Client: A methionine on one of the helices of this site sits among lysines and an arginine, and a nanobody is modelled against it. The target is a rhodanese domain-containing protein from Pseudomonadota.

The target sequence is: MKLIKWLFVLGTLAVLPTVGQAQNKSEAQTEVACGTIDMLGLEALINSKAPFVLIDARTDKYFDGTLIAGAKRLSVESSQADVEKLLPSKDALIVVYCAGVGCPASKMMAGRLIKEGYKNVIDYHHGIREWKANNKPIEKL

The starting nanobody is: QVQLVESGGGLVQAGGSLRLSCAASGFISGIRVMYWYRQAPGKEREWVAAIDIVLGITEYADSVKGRFTISRDNAKNTVYLQMNSLKPEDTAVYYCYVRKGGEYWGQGTQVTVSA

Here is the predicted structure of the unmutated complex.
């Protein structure tokens, strides 16, 4: 008789089919966590001569023909072949930037790279607008 | 050619909700990211939300994060913008945007949020 009362208590725990129902099969969005770097941090990284890849993710809407010195262009619209050609190592340190805080492209590109298996992706969110405003080195494309 | 048609705009009271749709048609193969922008009177057009339709990655402008949700229905070539907790500052024409060899904008849908 005591074991039967225990079975009824365990039976109420079986009312938890919630794990299978919480699988989010209709999710409309996926958040991708990404580290950030500020202007002085990026300048220090560049000055250190440490190897990394600097990516200008701007679409043509925001691109004005100038780059942060040493940057390469790669947008969220780039083919997988173009991404892999520029970024052959998943272990590379990658910094992605855009025009500034109102530009989605650096976060979108960073998120894409992380989902595609790149392990060390950092977002410079204040972008080339801040860089230029502080007279930091640029290149004309 | 890519054609983008927005719908779902209207007049709503502050605190209310609207759901915008953007249907893409034409030569849509290769479109990767679909965007929502908005333009308030006298202001520059500003980014609101974006979705990578391949990977499902979403991003939001800080001003709408937590209130707006972008989603996709790839079978219909459609993205949605669910706008909750609307504020008078959200009043704008909302535009769908994609890039495929060029830039493509919809004609826009008006959202008006009354105090």
């Amino acid at each position: 008789m005591k074991l039967i009362k225990w079975l009824f208590v365990l039976g109420t725990l079986a009312v938890l089919p919630t794990v299978g129902q919480a699988q989010n099969k209709s999710e409309a969005q996926t958040e991708v966590a990404c580290g950030t770097i500020d202007m002085l941090g990026l300048e220090a990284l560049i000055n250190s001569k440490a190897p990394f890849v600097l990516i200008d993710a701007r679409t043509d809407k925001y691109f004005d023909g100038t780059l942060i010195a040493g940057a390469k262009r790669l947008s969220v619209e780039s083919s997988q072949a173009d991404v892999e050609k520029l970024l052959p190592s998943k272990d590379a340190l990658i910094v992605v930037y855009c025009a500034g805080v109102g530009c989605p492209a650096s976060k979108m590109m960073a998120g894409r790279l992380i989902k595609e298996g790149y392990k060390n992706v950092i977002d410079y969110h204040h972008g080339i607008r801040e860089w230029k405003a502080n007279n930091k080195p640029i290149e004309k494309l | 050619q890519v054609q983008l048609v927005e719908s779902g705009g209207g007049l709503v009271q502050a605190g209310g909700s609207l759901r915008l749709s953007c249907a893409a048609s034409g030569f849509i193969s290769g479109i990767r990211v679909m965007y929502w922008y908005r333009q308030a009177p006298g202001k520059e057009r500003e980014w609101v939300a974006a979705i990578d339709i391949v990977l499902g990655i979403t991003e939001y402008a800080d001003s709408v994060k937590g209130r707006f949700t972008i989603s996709r229905d790839n079978a219909k070539n459609t993205v949605y913008l669910q706008m909750n907790s609307l504020k008078p500052e959200d009043t704008a024409v909302y535009y769908c945007y994609v890039r495929k060899g060029g830039e493509y904008w919809g004609q826009g849908t008006q959202v008006t949020v009354s105090a």

How do they meet?

Consultant: That methionine is target M108, touched by binder V33 in CDR1 and by A50 and E59 in CDR2. CDR2 also pairs its backbone with target T30, while CDR3 reaches the loop around target D60. All structures and binding effects here are computed, with nothing measured. Numbering runs sequentially along each chain, without an antibody scheme, and each mutant is compared with the parent sequence, the best binder design so far.

Client: What do Y35H and T58H do together?

Consultant: Computed binding stays about level, so neither is kept. In CDR1, binder H35 trades the tyrosine's contact with target P104 for a hydrogen bond to target E77. In CDR2, H58 loses the threonine's contact with target Q29 and its backbone bond to T30. The new bond may offset those losses.

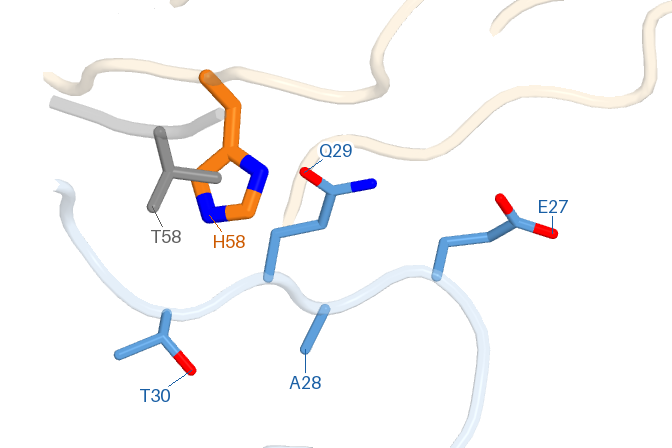
Binder change T58H beside target E27, A28, Q29 and T30, with the old side chain gray, the new one orange and target residues blue. In every panel, a dashed line is a polar contact in that particular model; the description keeps to bonds found in a majority of the models.

Client: And V33Y with I57E?

Consultant: That is a large predicted loss, and the mutant cannot be placed reliably. In the parent sequence, V33 rests against target V76 and M108, and I57 in CDR2 against target V32, G111 and K115. A bulky ring may crowd the first patch and a carboxylate may suit the second poorly, but either change could be responsible.

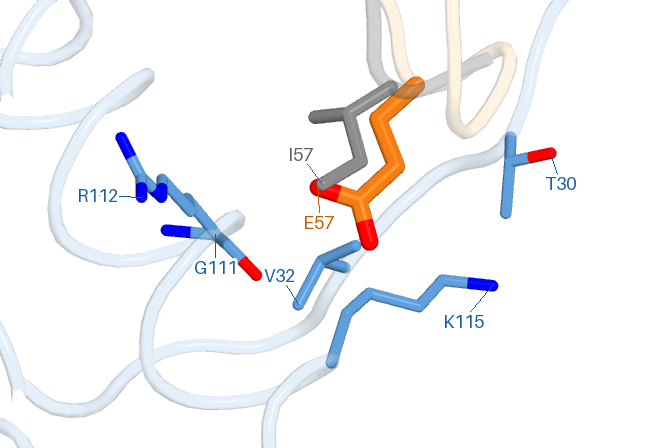
Binder change I57E, with the mutant laid onto the parent's pose, near target V32, G111, R112 and K115.

Client: How about R32W plus A50L?

Consultant: Computed binding goes down sharply, leaving no dependable structure. Binder R32 in CDR1 lies against target R112 and forms a salt bridge with E116. Tryptophan would remove the like-charge pairing but also the bridge, while leucine may be too large where binder A50 meets target M108.

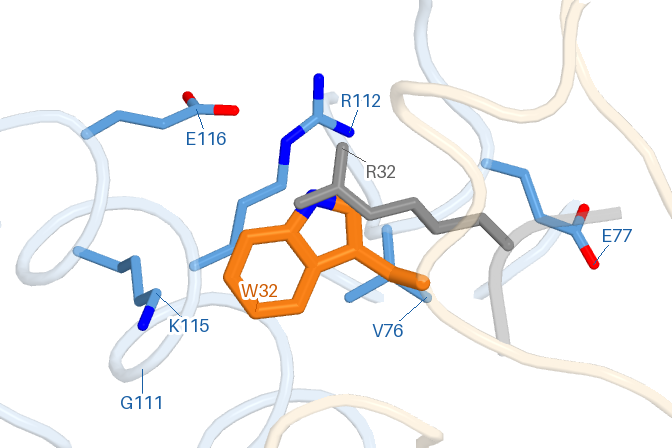
Binder change R32W with target V76, E77, R112 and E116.

Client: What if A50L is paired with T58S?

Consultant: This mutant is also predicted to bind far worse, and its placement is uncertain. Serine could in principle keep the backbone bond from binder T58 to target T30. Since both mutants share A50L, crowding at target M108 is a reasonable suspicion, though that change never appears alone.

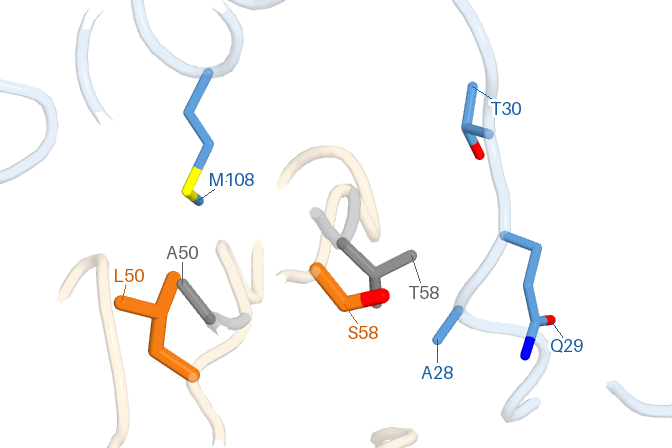
Binder changes T58S and A50L with target A28, Q29, T30 and M108.

Client: What happens with V33A and D52A?

Consultant: They give a large predicted loss, with no trustworthy pose. Alanine shortens the binder side chain that reaches target V76 and M108, whereas D52 in CDR2 only grazes that methionine. Lost nonpolar contact is plausible, but the aspartate could also help shape its loop.

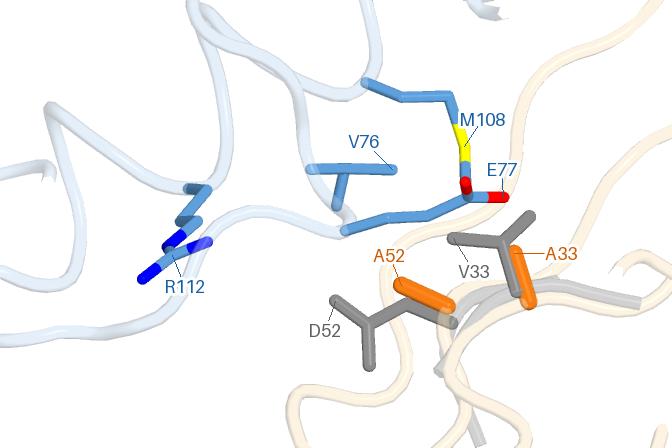
Binder changes V33A and D52A near target V76, E77, M108 and R112.

Client: And I51G with G56D, both in CDR2?

Consultant: Predicted binding is much the same, so the starting design remains the parent sequence. The pose shifts, and binder D56 touches target A28 in place of the glycine's backbone bond to T30. Binder position 51 skims target M108 either way. Binder R32 loses its salt bridge, but a new backbone hydrogen bond from L55 to target K115 may compensate.

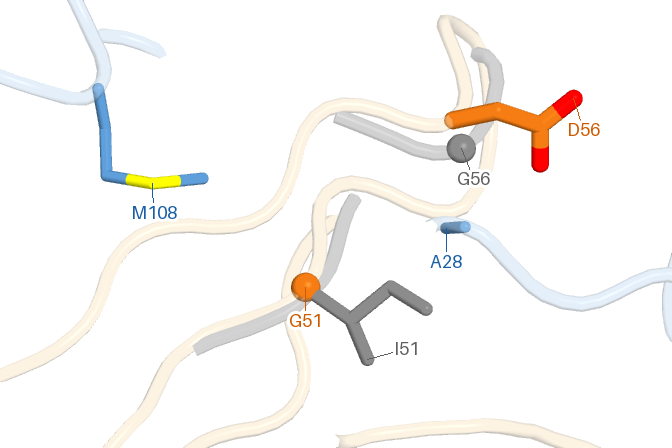
Binder changes G56D and I51G near target A28 and M108, with the old binder laid onto the new pose.

Client: What does T58I do alone?

Consultant: It brings a large predicted gain and is carried forward. Binder I58 keeps the backbone bond to target T30 and extends its contact from Q29 to T30 and E31. Isoleucine is branched like threonine but larger and nonpolar, so it probably covers this loop better while preserving the backbone pairing. Binder R72 also gains a backbone hydrogen bond with target Q29, although R32 loses its bridge to target E116.

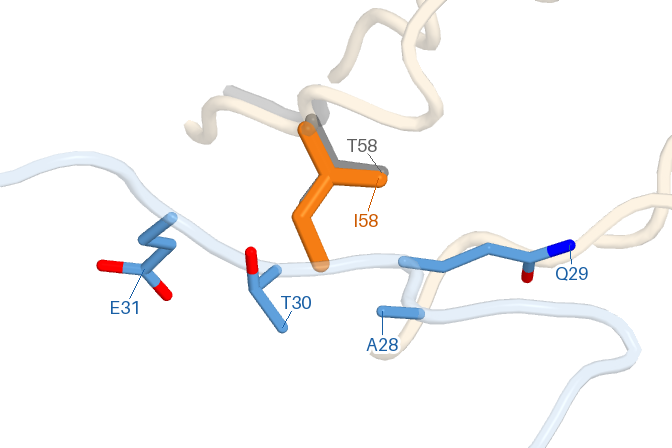
Binder change T58I alongside target A28, Q29, T30 and E31.

Client: How does R32D with I57T fare?

Consultant: Computed binding falls steeply, and no reliable complex emerges. In the parent sequence, I57 touches target V32, M108, G111, R112 and K115, a surface that the smaller, polar threonine may cover poorly. Aspartate at binder position 32 might seem a good partner for target R112, but its own effect cannot be separated here.

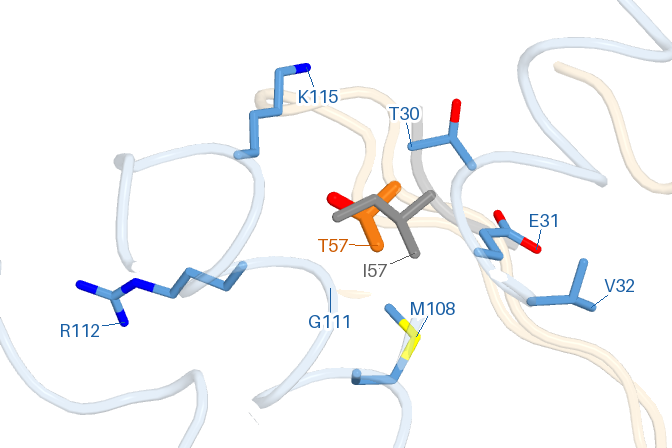
Binder change I57T among target V32, M108, G111, R112 and K115.

Client: What about E59D and R99S?

Consultant: The pair is predicted to bind better, and both enter the parent sequence. Binder E59 touches target K107 and M108 but sits near the like-charged E31. The shorter D59 sheds that repulsion and forms a salt bridge with target K107. In CDR3, S99 keeps contact with target T59 while giving up the arginine's bridges to D60 and E77. Binder R32 and V33 gain backbone hydrogen bonds with target E77, perhaps because the long arginine is gone, and the bridge to target E116 returns. Neither change can take sole credit.

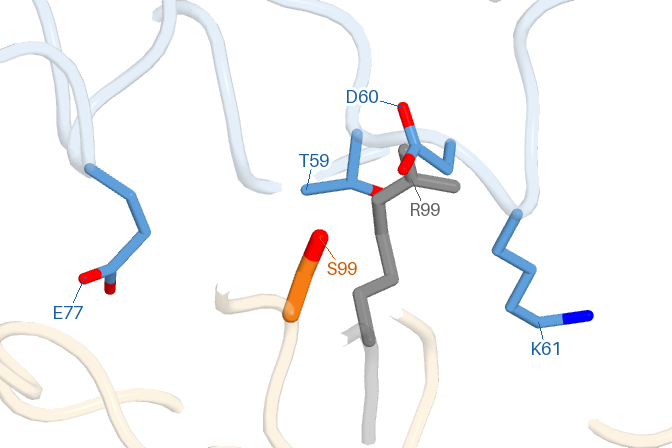
Binder change R99S with target T59, D60, K61 and E77.

Client: And V54E together with I57Y?

Consultant: That is a predicted loss, so both are dropped. Binder position 54 in CDR2 has no lasting target contact before or after. Y57 still touches target M108 and G111, but exchanges R112 and K115 for T30 and V32, and binder A50 loses target M108. The ring may fit the helix less well, though the added charge could matter too.

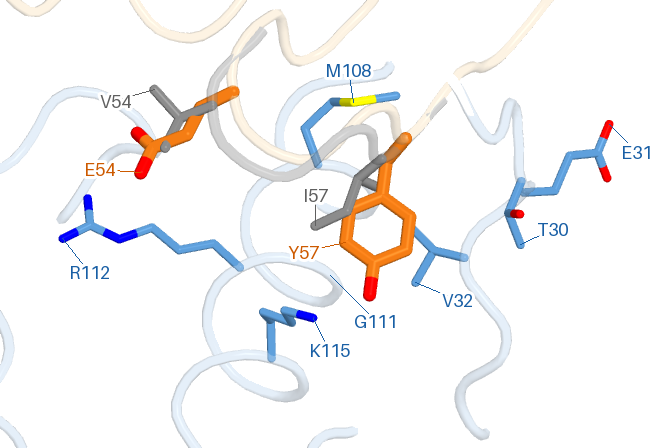
Binder changes I57Y and V54E with target T30, V32, M108, G111, R112 and K115.

Client: What comes of Y35Q with S99E?

Consultant: There is no clear difference in computed binding, and the parent sequence stands. Binder Q35 retains little of the tyrosine's contact with target P104. E99 hydrogen-bonds to target T59 and the backbone of D60 and K61, but brings its negative charge close to D60. These effects may cancel.

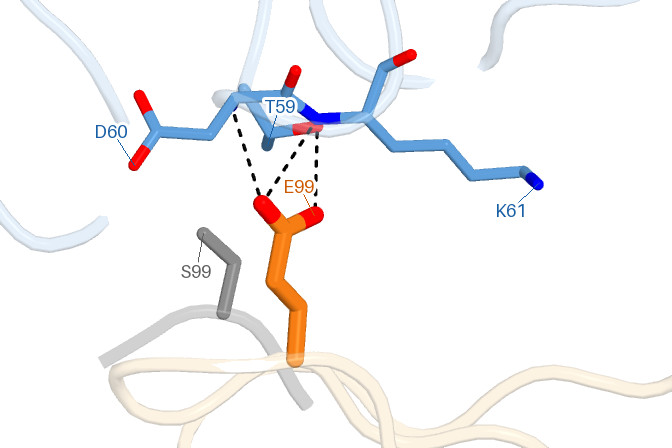
Binder change S99E beside target T59, D60 and K61.

Client: How about M34R and K100N?

Consultant: Computed binding goes up, and both are kept. In CDR3, K100 only brushes target E77, whereas N100 makes a backbone hydrogen bond with target D60. Binder Y97 also gains a bond to the backbone of target K61, suggesting that CDR3 settles better against that loop. Position 34 in CDR1 has no steady contact in either form, but an indirect contribution remains possible.

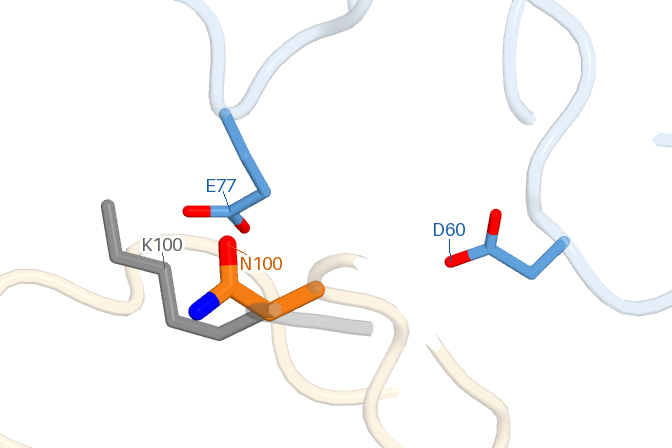
Binder change K100N with target D60 and E77.

Client: What does G102R do?

Consultant: It leaves predicted binding essentially unchanged and is not adopted. Glycine and arginine at this CDR3 position make the same backbone hydrogen bond with target D60, so the side chain appears to add little.

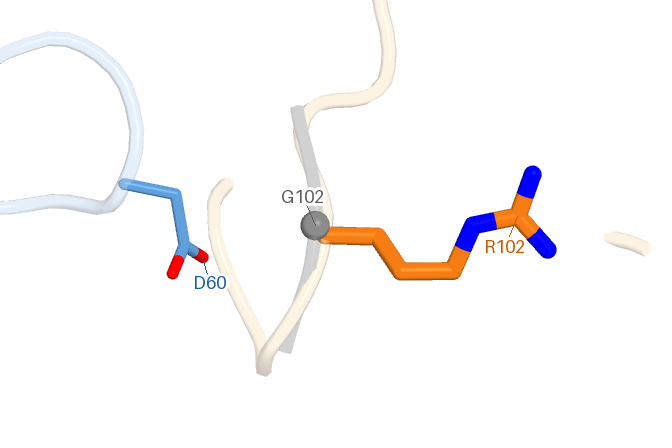
Binder change G102R next to target D60.

Client: And I58V?

Consultant: The mutant is predicted to bind about as well, so I58 stays. Valine keeps the backbone bond to target T30 and touches Q29, T30 and E31. A smaller branched, nonpolar side chain seems sufficient here.

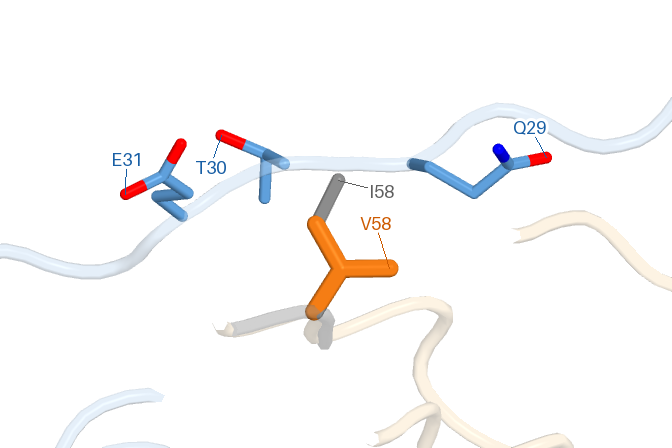
Binder change I58V alongside target Q29, T30 and E31.

Client: What about I57V with N100R?

Consultant: Computed binding holds steady, and neither is carried forward. Binder V57 keeps target M108, G111 and K115 but loses R112, while R100 has only a faint contact with target D60 in place of the backbone bond. The contacts do not explain why these losses cost so little.

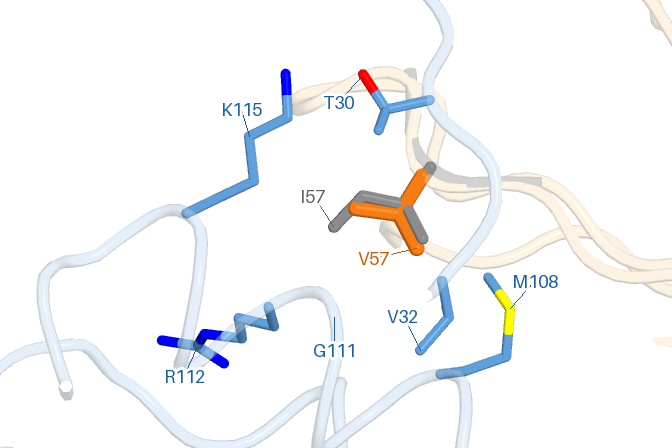
Binder change I57V near target M108, G111, R112 and K115.

Client: Which design comes out best overall?

Consultant: The one carrying M34R, T58I, E59D, R99S and K100N. It is predicted to bind far better than the start, with a confidently modelled interface.

Its sequence is: QVQLVESGGGLVQAGGSLRLSCAASGFISGIRVRYWYRQAPGKEREWVAAIDIVLGIIDYADSVKGRFTISRDNAKNTVYLQMNSLKPEDTAVYYCYVSNGGEYWGQGTQVTVSA

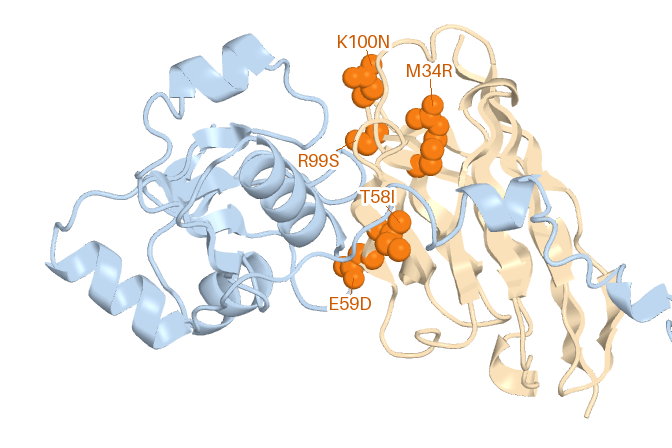
The whole final complex, with the target pale blue, the binder pale orange and the side chains that differ from the start as orange spheres.

Client: So what does this target want from a binder?

Consultant: The predictions most clearly favor a branched, nonpolar side chain, isoleucine or valine, at binder position 58, with its backbone paired to target T30. Around target M108 they favor compact nonpolar residues: binder V33, A50, and isoleucine or valine at 57. On the evidence of paired changes, they also favor binder D59 facing target K107, and a small polar S99 in a CDR3 whose backbone hydrogen-bonds to target D60. Binder aromatics complete the modelled interface, with Y35 and W47 at target P104, and Y37, Y97 and W105 at target K61.

The changes to avoid, each seen only in pairs with a predicted loss, are chiefly leucine at binder position 50, tyrosine or alanine at 33, glutamate, threonine or tyrosine at 57, and tryptophan or aspartate at 32. An individual salt bridge is a poor guide, since computed binding can rise even as one is lost.